Designing a nanobody against the PUA domain of rat NIP7

Target, the PUA domain of 60S ribosome subunit biogenesis protein NIP7 homolog: KYKVWIKPGAEQSFLYGNHVLKSGLGRITENTSQYQGVVVYSMADVPLGFGVAAKSTQDCRKVDPMAIVVFHQADIG

Starting nanobody: QVQLVESGGGSVQAGGSLRLSCAASGKTFSIEIMGWFRQAPGKEREGVAALIVYNGETYYADSVKGRFTVSLDNAKNTVYLQMNSLKPEDTALYYCAAADVVYERPLPPENYDYWGQGTQVTVSA

In silico complex, binder last:
Amino acid sequence: KYKVWIKPGAEQSFLYGNHVLKSGLGRITENTSQYQGVVVYSMADVPLGFGVAAKSTQDCRKVDPMAIVVFHQADIG
Amino acid sequence: QVQLVESGGGSVQAGGSLRLSCAASGKTFSIEIMGWFRQAPGKEREGVAALIVYNGETYYADSVKGRFTVSLDNAKNTVYLQMNSLKPEDTALYYCAAADVVYERPLPPENYDYWGQGTQVTVSA
């Protein structure tokens, strides 16, 4: 199962329906492929919703802070 | 950006101990993981230990497990590496590193964004 954890500063934006930017990315599972379905967590391991990886794990290392890394799909809010 | 400054390196005899320090400054609130790496002449840089900031989880290379301890003083943004029972093969230039994102394997050097200049550790027989 593929997972993304987002930083506290990105939580409210995600719960409001926005996509996750690189600057809000805190942790990602190894070998997550582009367009892979992911569960989105807070850094406190609280599930927040679901998304789709906009970039692979490897590509997340290379993109600028304003690039989208996860497309929002659904949230608990 | 983030700057990392190592200190505490030096020369010791085998069996001795050293404690390395790495102070982080700049935009340190973005750092999620800090690690220690080392490079001996003619060898590739290898991960030694890492610590995840938000939960304190630690990781060690098999070659140092039980001898080295990584710890964090979060209030000072300073990570430490306590090195005990040192061996001549621990001789290397030791680097502090940090990253804004935790990738599942924390010891590969490609997973780190910021690097210090290194501090030399020399262990004589």

The site centres on target residues Leu25 to Glu30, which the nanobody's CDR3 loop follows while also reaching Thr57 and Arg61 on a helix. CDR1 meets target Lys7, and CDR2 meets Arg27 and Met43. Numbering is sequential along each chain and follows no antibody scheme. All structures and binding outcomes here come from a prediction model, not from measurement. Each step makes its replacements in the nanobody and is compared with the best design so far.

Step 1. What does Tyr54→Ala do in CDR2? The tyrosine hydrogen-bonds to target Arg27 and rests against Met43. Result: Predicted affinity is higher, and Ala54 is carried forward. Alanine keeps the Met43 contact but gives up the hydrogen bond, and binder Tyr103 leaves target Thr57. These losses do not explain the gain; perhaps the ring fits awkwardly here.

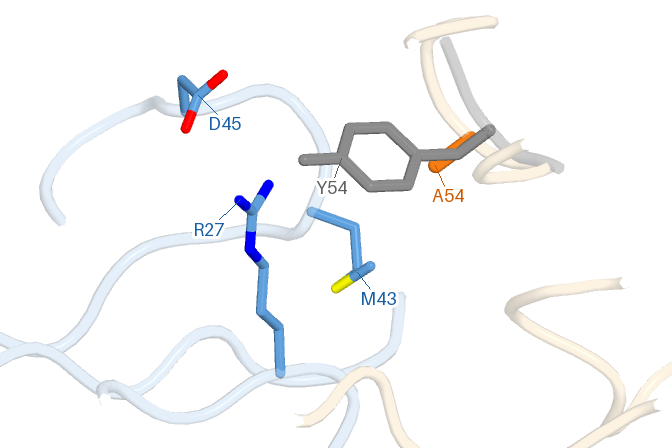
Tyr54→Ala beside Arg27, Met43 and Asp45, with the old side chain gray, the new one orange and target residues blue. Here and below, any dashes link polar atoms that lie close in one sampled model; a bond that most other predictions lack is treated as absent in the text.

Step 2. How does Asn111→Asp fare in CDR3? The asparagine hydrogen-bonds to target Arg61. Result: The variant is predicted to bind more weakly. Aspartate forms a salt bridge with Arg61, but binder Arg105 loses its own with target Glu30. That loss may outweigh the new pairing and smaller gains elsewhere.

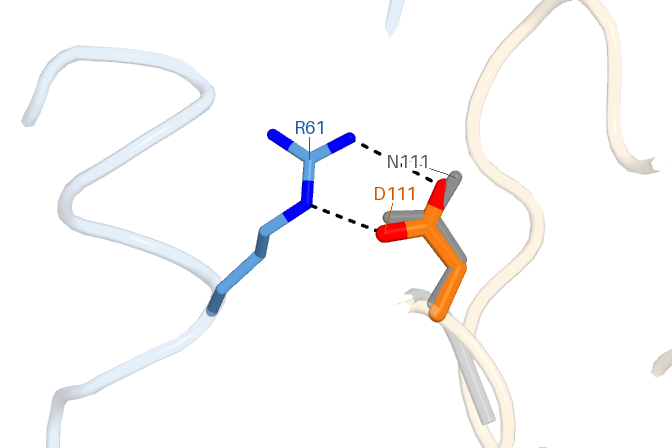
Asn111→Asp with target Arg61.

Step 3. What follows from Glu57→Asp in CDR2? The glutamate forms a salt bridge with target Arg27. Result: It comes out behind in the prediction. Asp57 has no lasting contact with the target. The charge is the same, but a side chain one carbon shorter probably cannot reach.

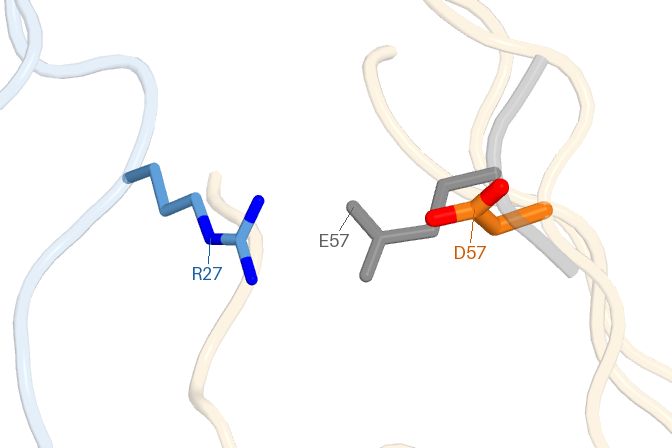
Glu57→Asp with target Arg27.

Step 4. What is the effect of Val102→His in CDR3? The valine lies against target Arg27, and its backbone hydrogen-bonds to the backbone of Gly26 and Ile28. Result: Predicted affinity is lower. Histidine keeps these contacts and its CDR3 neighbours gain some, but binder Ala54 leaves target Met43 and binder Glu57 loses its salt bridge. The cost may lie in this disturbance of CDR2.

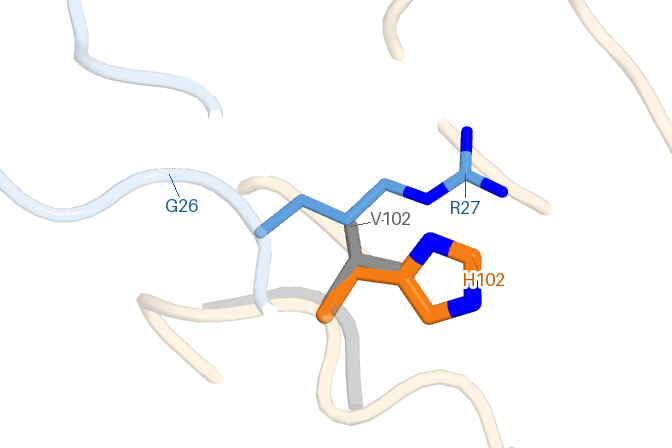
Val102→His with target Gly26 and Arg27.

Step 5. What happens with Glu32→Gly in CDR1? The glutamate lies against target Lys7. Result: The replacement is predicted to be very damaging. Glycine makes no consistent target contact. Removing the side chain probably costs both packing and a favorable charge near the lysine, and may loosen the loop.

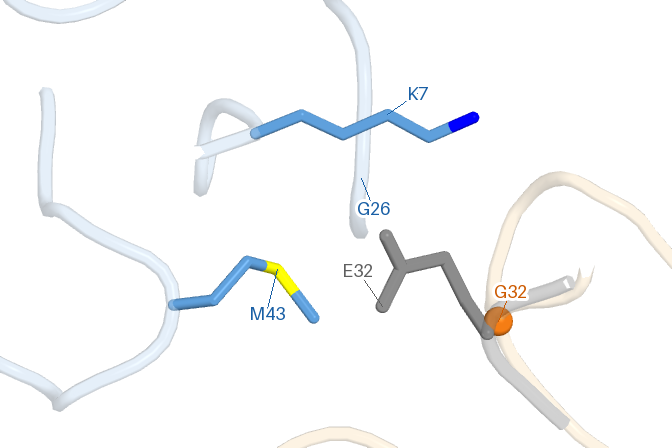
Glu32→Gly with target Lys7, Gly26 and Met43.

Step 6. How does Tyr103→Pro affect CDR3? The tyrosine sits against target Ile28 and Arg61. Result: The design falls far behind in the prediction, and the model cannot place it reliably on the target. Proline removes the aromatic ring and constrains the backbone beside the hydrogen bonds of residue 102; either could be responsible.

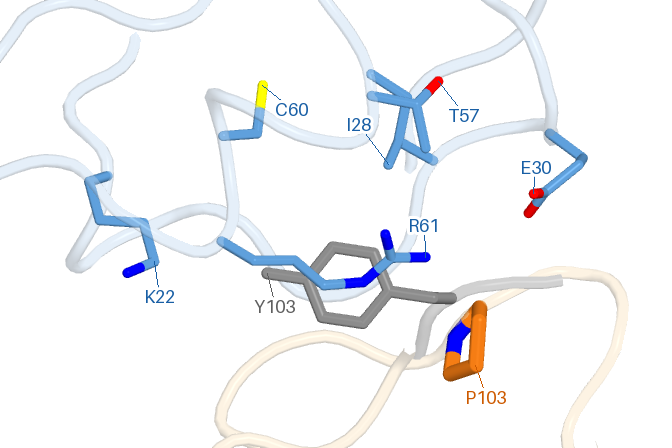
Tyr103→Pro with target residues including Ile28, Thr57 and Arg61.

Step 7. What does Arg105→Trp do in CDR3? The arginine lies along target Glu30 and forms a salt bridge with it. Result: The replacement is predicted to be tolerated, with no clear gain, so Arg105 stays. Tryptophan only grazes Glu30, which suggests the salt bridge is not indispensable.

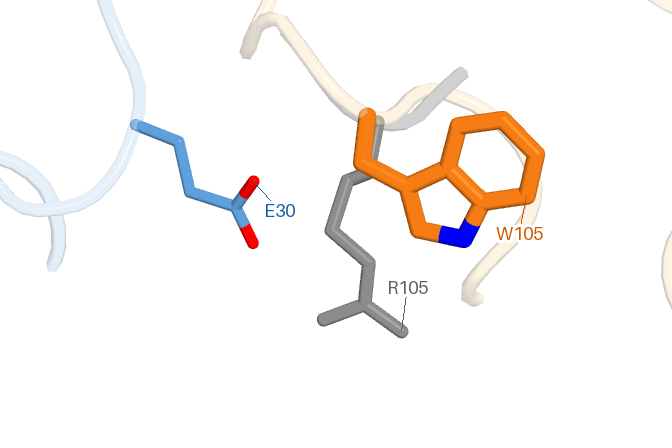
Arg105→Trp with target Glu30.

Step 8. What about Arg105→Phe, at the same partner of target Glu30? Result: This variant is inferior by the computed score. Phenylalanine rests against Glu30 but cannot pair with its charge. Tryptophan also lacks the salt bridge, so the contacts do not explain why the two rings differ.

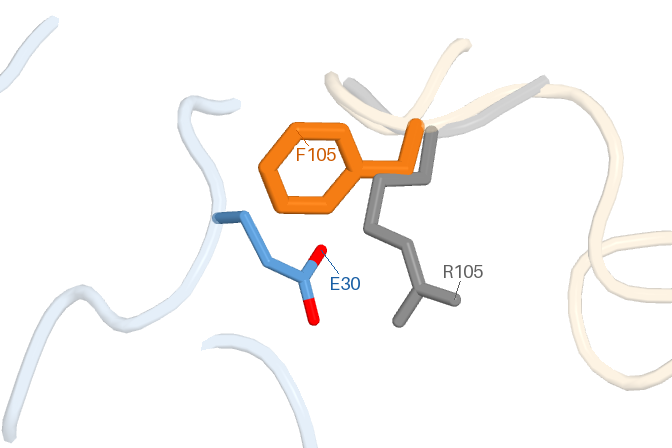
Arg105→Phe with target Glu30.

Step 9. What comes of Glu104→Tyr in CDR3? The glutamate touches target Thr29 and hydrogen-bonds to the backbone of Glu30. Result: Predicted affinity is much lower. Tyrosine leans on Glu30 but loses both original interactions. A bulky ring seems poorly suited to presenting a polar group to this stretch of backbone.

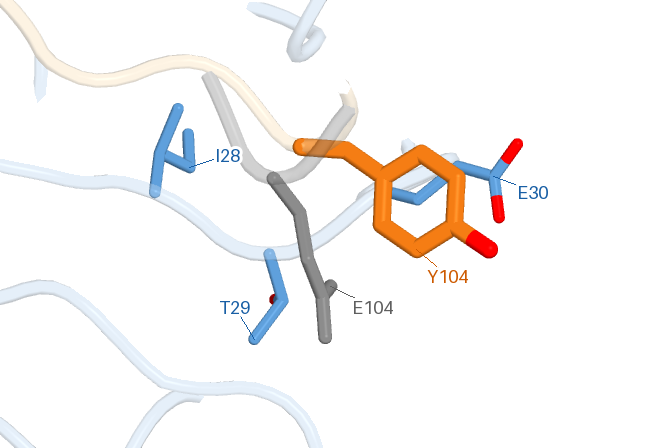
Glu104→Tyr with target Ile28, Thr29 and Glu30.

Step 10. How do Val102→Ala and Asn111→Pro act together? The valine pairs with the target backbone at Gly26 and Ile28 and touches Arg27, while the asparagine hydrogen-bonds to Arg61. Result: The pair is predicted to bind far more weakly, with no dependable binding position. Less packing at 102 or a distorted loop at 111 could be the cause, but their effects cannot be separated.

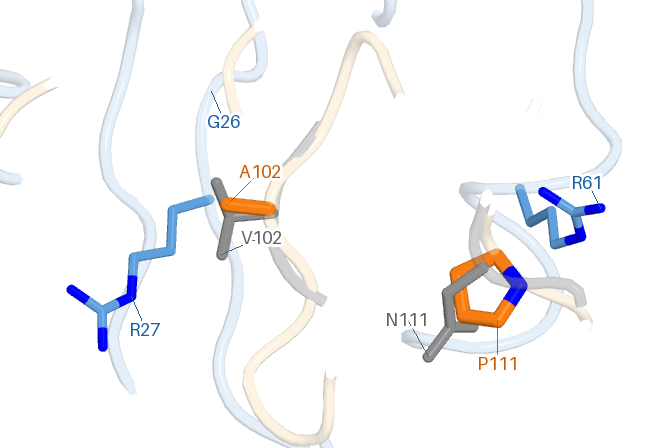
Val102→Ala and Asn111→Pro with target Gly26, Arg27 and Arg61.

Step 11. What do Glu104→Ser and Arg105→Asp do jointly? The glutamate touches target Thr29 and bonds to the Glu30 backbone, and the arginine pairs with the Glu30 side chain. Result: The combination comes out behind in the prediction. Serine keeps the hydrogen bond, while Asp105 makes no stable contact. Repulsion between Asp105 and target Glu30 is plausible, though neither replacement is tested alone.

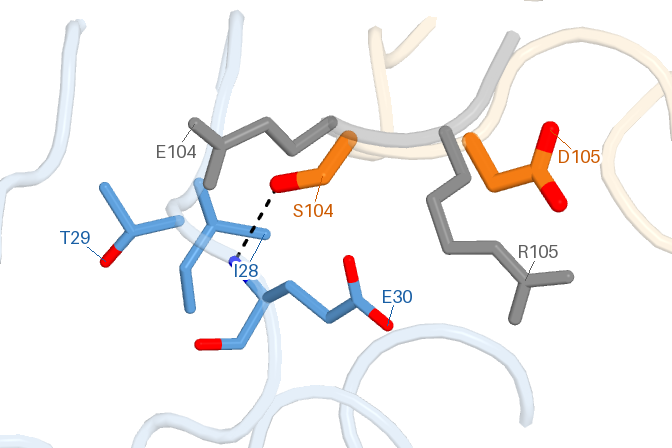
Glu104→Ser and Arg105→Asp with target Ile28, Thr29 and Glu30.

Step 12. What does Val102→Tyr bring? The valine again lies against target Arg27, its backbone bonded to Gly26 and Ile28. Result: The design is predicted to bind more tightly, and Tyr102 is kept. Those contacts persist, binder Tyr103 adds target Thr57 and Cys60, and binder Glu32 reaches target Gly26. The loop may be better seated, with the larger ring covering more of Arg27. Histidine and tyrosine both cost binder Glu57 its salt bridge, so that loss alone cannot explain step 4.

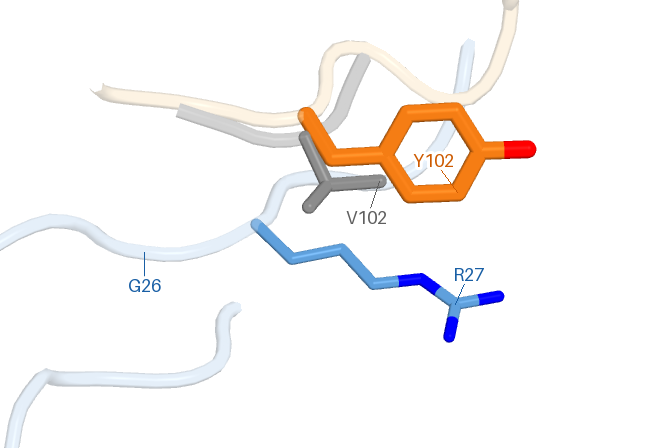
Val102→Tyr with target Gly26 and Arg27.

Step 13. How does Tyr103→Gly fare? The tyrosine now contacts target Ile28, Thr57, Cys60 and Arg61. Result: Predicted affinity is far lower, and the model finds no convincing arrangement of the complex. Flexible glycine and rigid proline give the same outcome, which suggests that the missing ring is what matters.

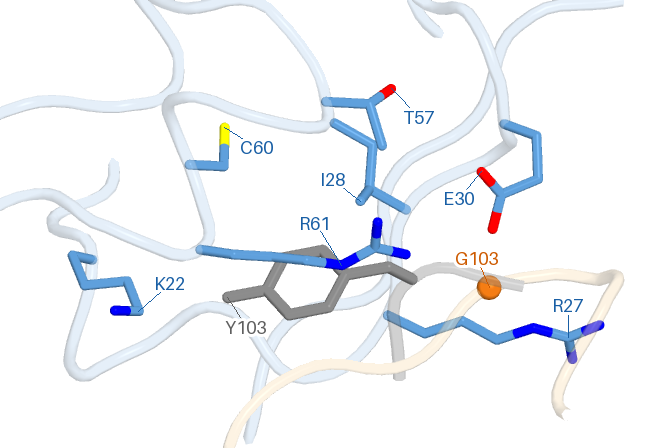
Tyr103→Gly with target residues including Ile28, Thr57, Cys60 and Arg61.

Step 14. What follows from Ile33→Val in CDR1 together with Asn55→Phe in CDR2? The isoleucine has no regular target contact, and the asparagine only brushes target Arg27. Result: The pair is predicted to be advantageous, and both are carried forward. Phe55 settles against target Trp5, Arg27 and Met43. Binder Glu32 gains Met43, binder Glu104 leaves Trp5, and Val33 stays clear of the target. The ring's new packing is a likely contributor, although this step does not isolate it.

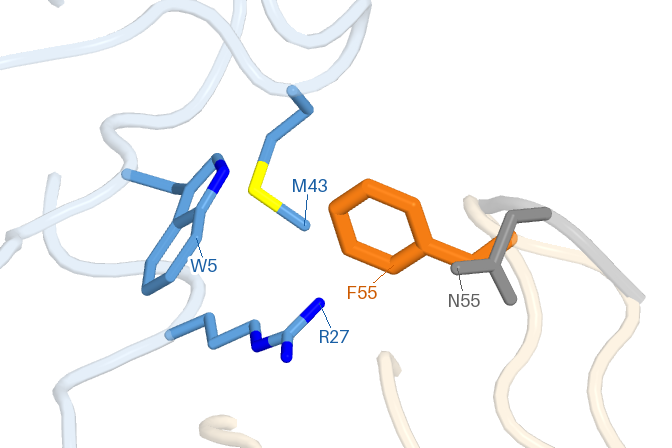
Asn55→Phe with target Trp5, Arg27 and Met43.

Step 15. What is the effect of Phe55→Trp? The phenylalanine covers target Trp5, Arg27 and Met43. Result: Predicted affinity is about the same, so Phe55 stays. Tryptophan covers the same residues and adds a hydrogen bond to target Asp45, while binder Ala54 loses Met43. The gain and loss may cancel.

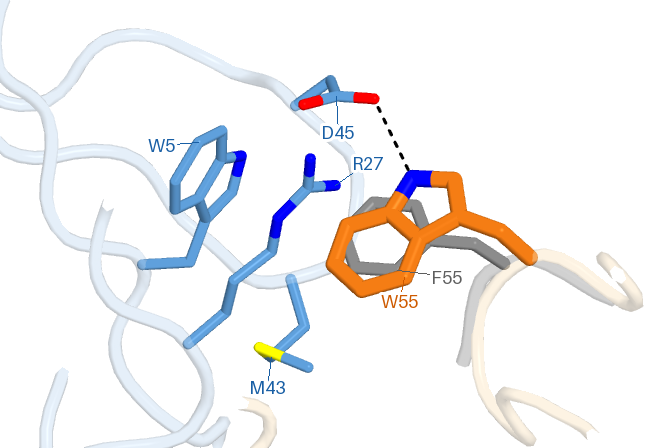
Phe55→Trp with target Trp5, Arg27, Met43 and Asp45.

Step 16. And Phe55→Met, against the same patch of target Trp5, Arg27 and Met43? Result: The variant is predicted to bind more weakly. Methionine only skims target Arg27 and Asp45, and binder Glu32 and Ala54 both lose Met43. The patch appears to want a flat aromatic face more than a flexible hydrophobic chain.

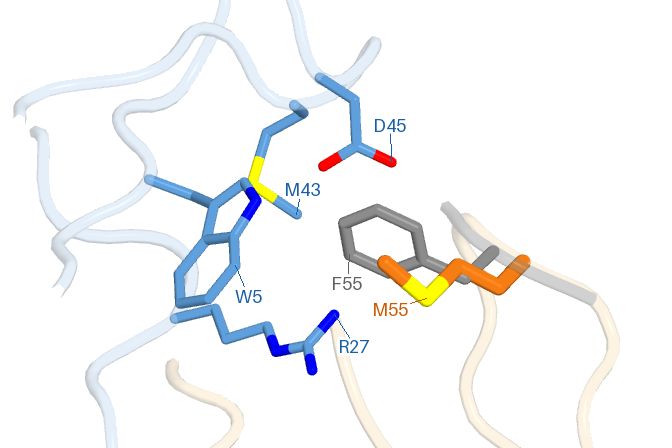
Phe55→Met with target Trp5, Arg27, Met43 and Asp45.

Step 17. What does Asp100→Thr do in CDR3? The aspartate makes a backbone hydrogen bond with target Lys7. Result: The two designs come out roughly level in the prediction, and Asp100 stays. Threonine keeps the bond, though binder Glu32 loses target Met43. A bond made through backbone probably depends little on the side chain's charge.

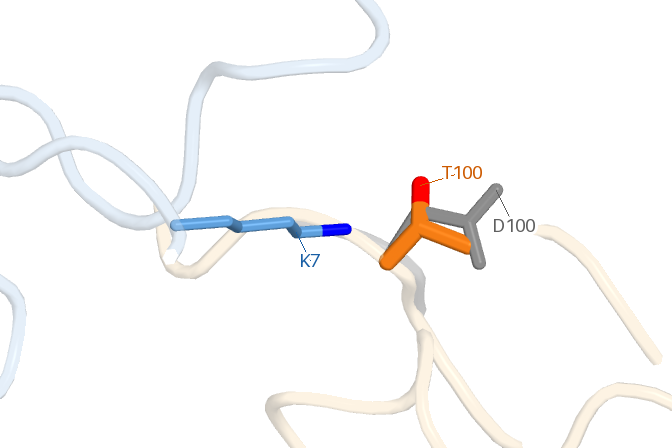
Asp100→Thr with target Lys7.

The best design overall comes from step 14 and carries Ile33→Val, Tyr54→Ala, Asn55→Phe and Val102→Tyr. It comes out far ahead of the starting nanobody in the prediction, and its interface is modelled with confidence.

Final nanobody: QVQLVESGGGSVQAGGSLRLSCAASGKTFSIEVMGWFRQAPGKEREGVAALIVAFGETYYADSVKGRFTVSLDNAKNTVYLQMNSLKPEDTALYYCAAADVYYERPLPPENYDYWGQGTQVTVSA

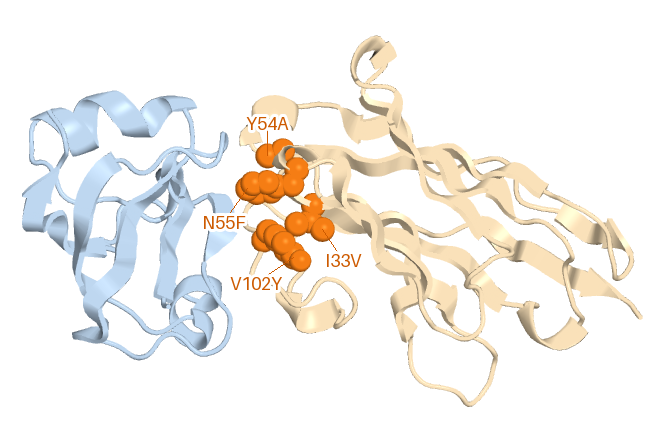
The final complex, with the target pale blue, the binder pale orange and side chains that differ from the start as orange spheres.

What does this target want from a binder? The predictions favor a CDR3 that pairs backbone to backbone with target Gly26 and Ile28, with tyrosine at binder position 102 against Arg27. Binder Tyr103 appears to be the anchor, bridging target Ile28 and the helix at Thr57, Cys60 and Arg61. Beside it, they favor Glu104, which bonds to the target's Glu30 backbone and, in the final design, pairs with Arg27. Arg105 suits target Glu30, although tryptophan is tolerated, and neutral Asn111 suits target Arg61.

In the other loops, the predictions favor Glu32 against target Lys7, a small residue at 54, and phenylalanine or tryptophan at 55 over target Trp5, Arg27 and Met43. Position 100 accepts aspartate or threonine.

They argue against stripping the side chain from 32 or 103, and against histidine at 102, tyrosine at 104, phenylalanine at 105, methionine at 55, and aspartate at 57 or 111. Added polar bonds bring no predicted benefit here when neighbouring contacts are lost, so judge each replacement across the whole interface.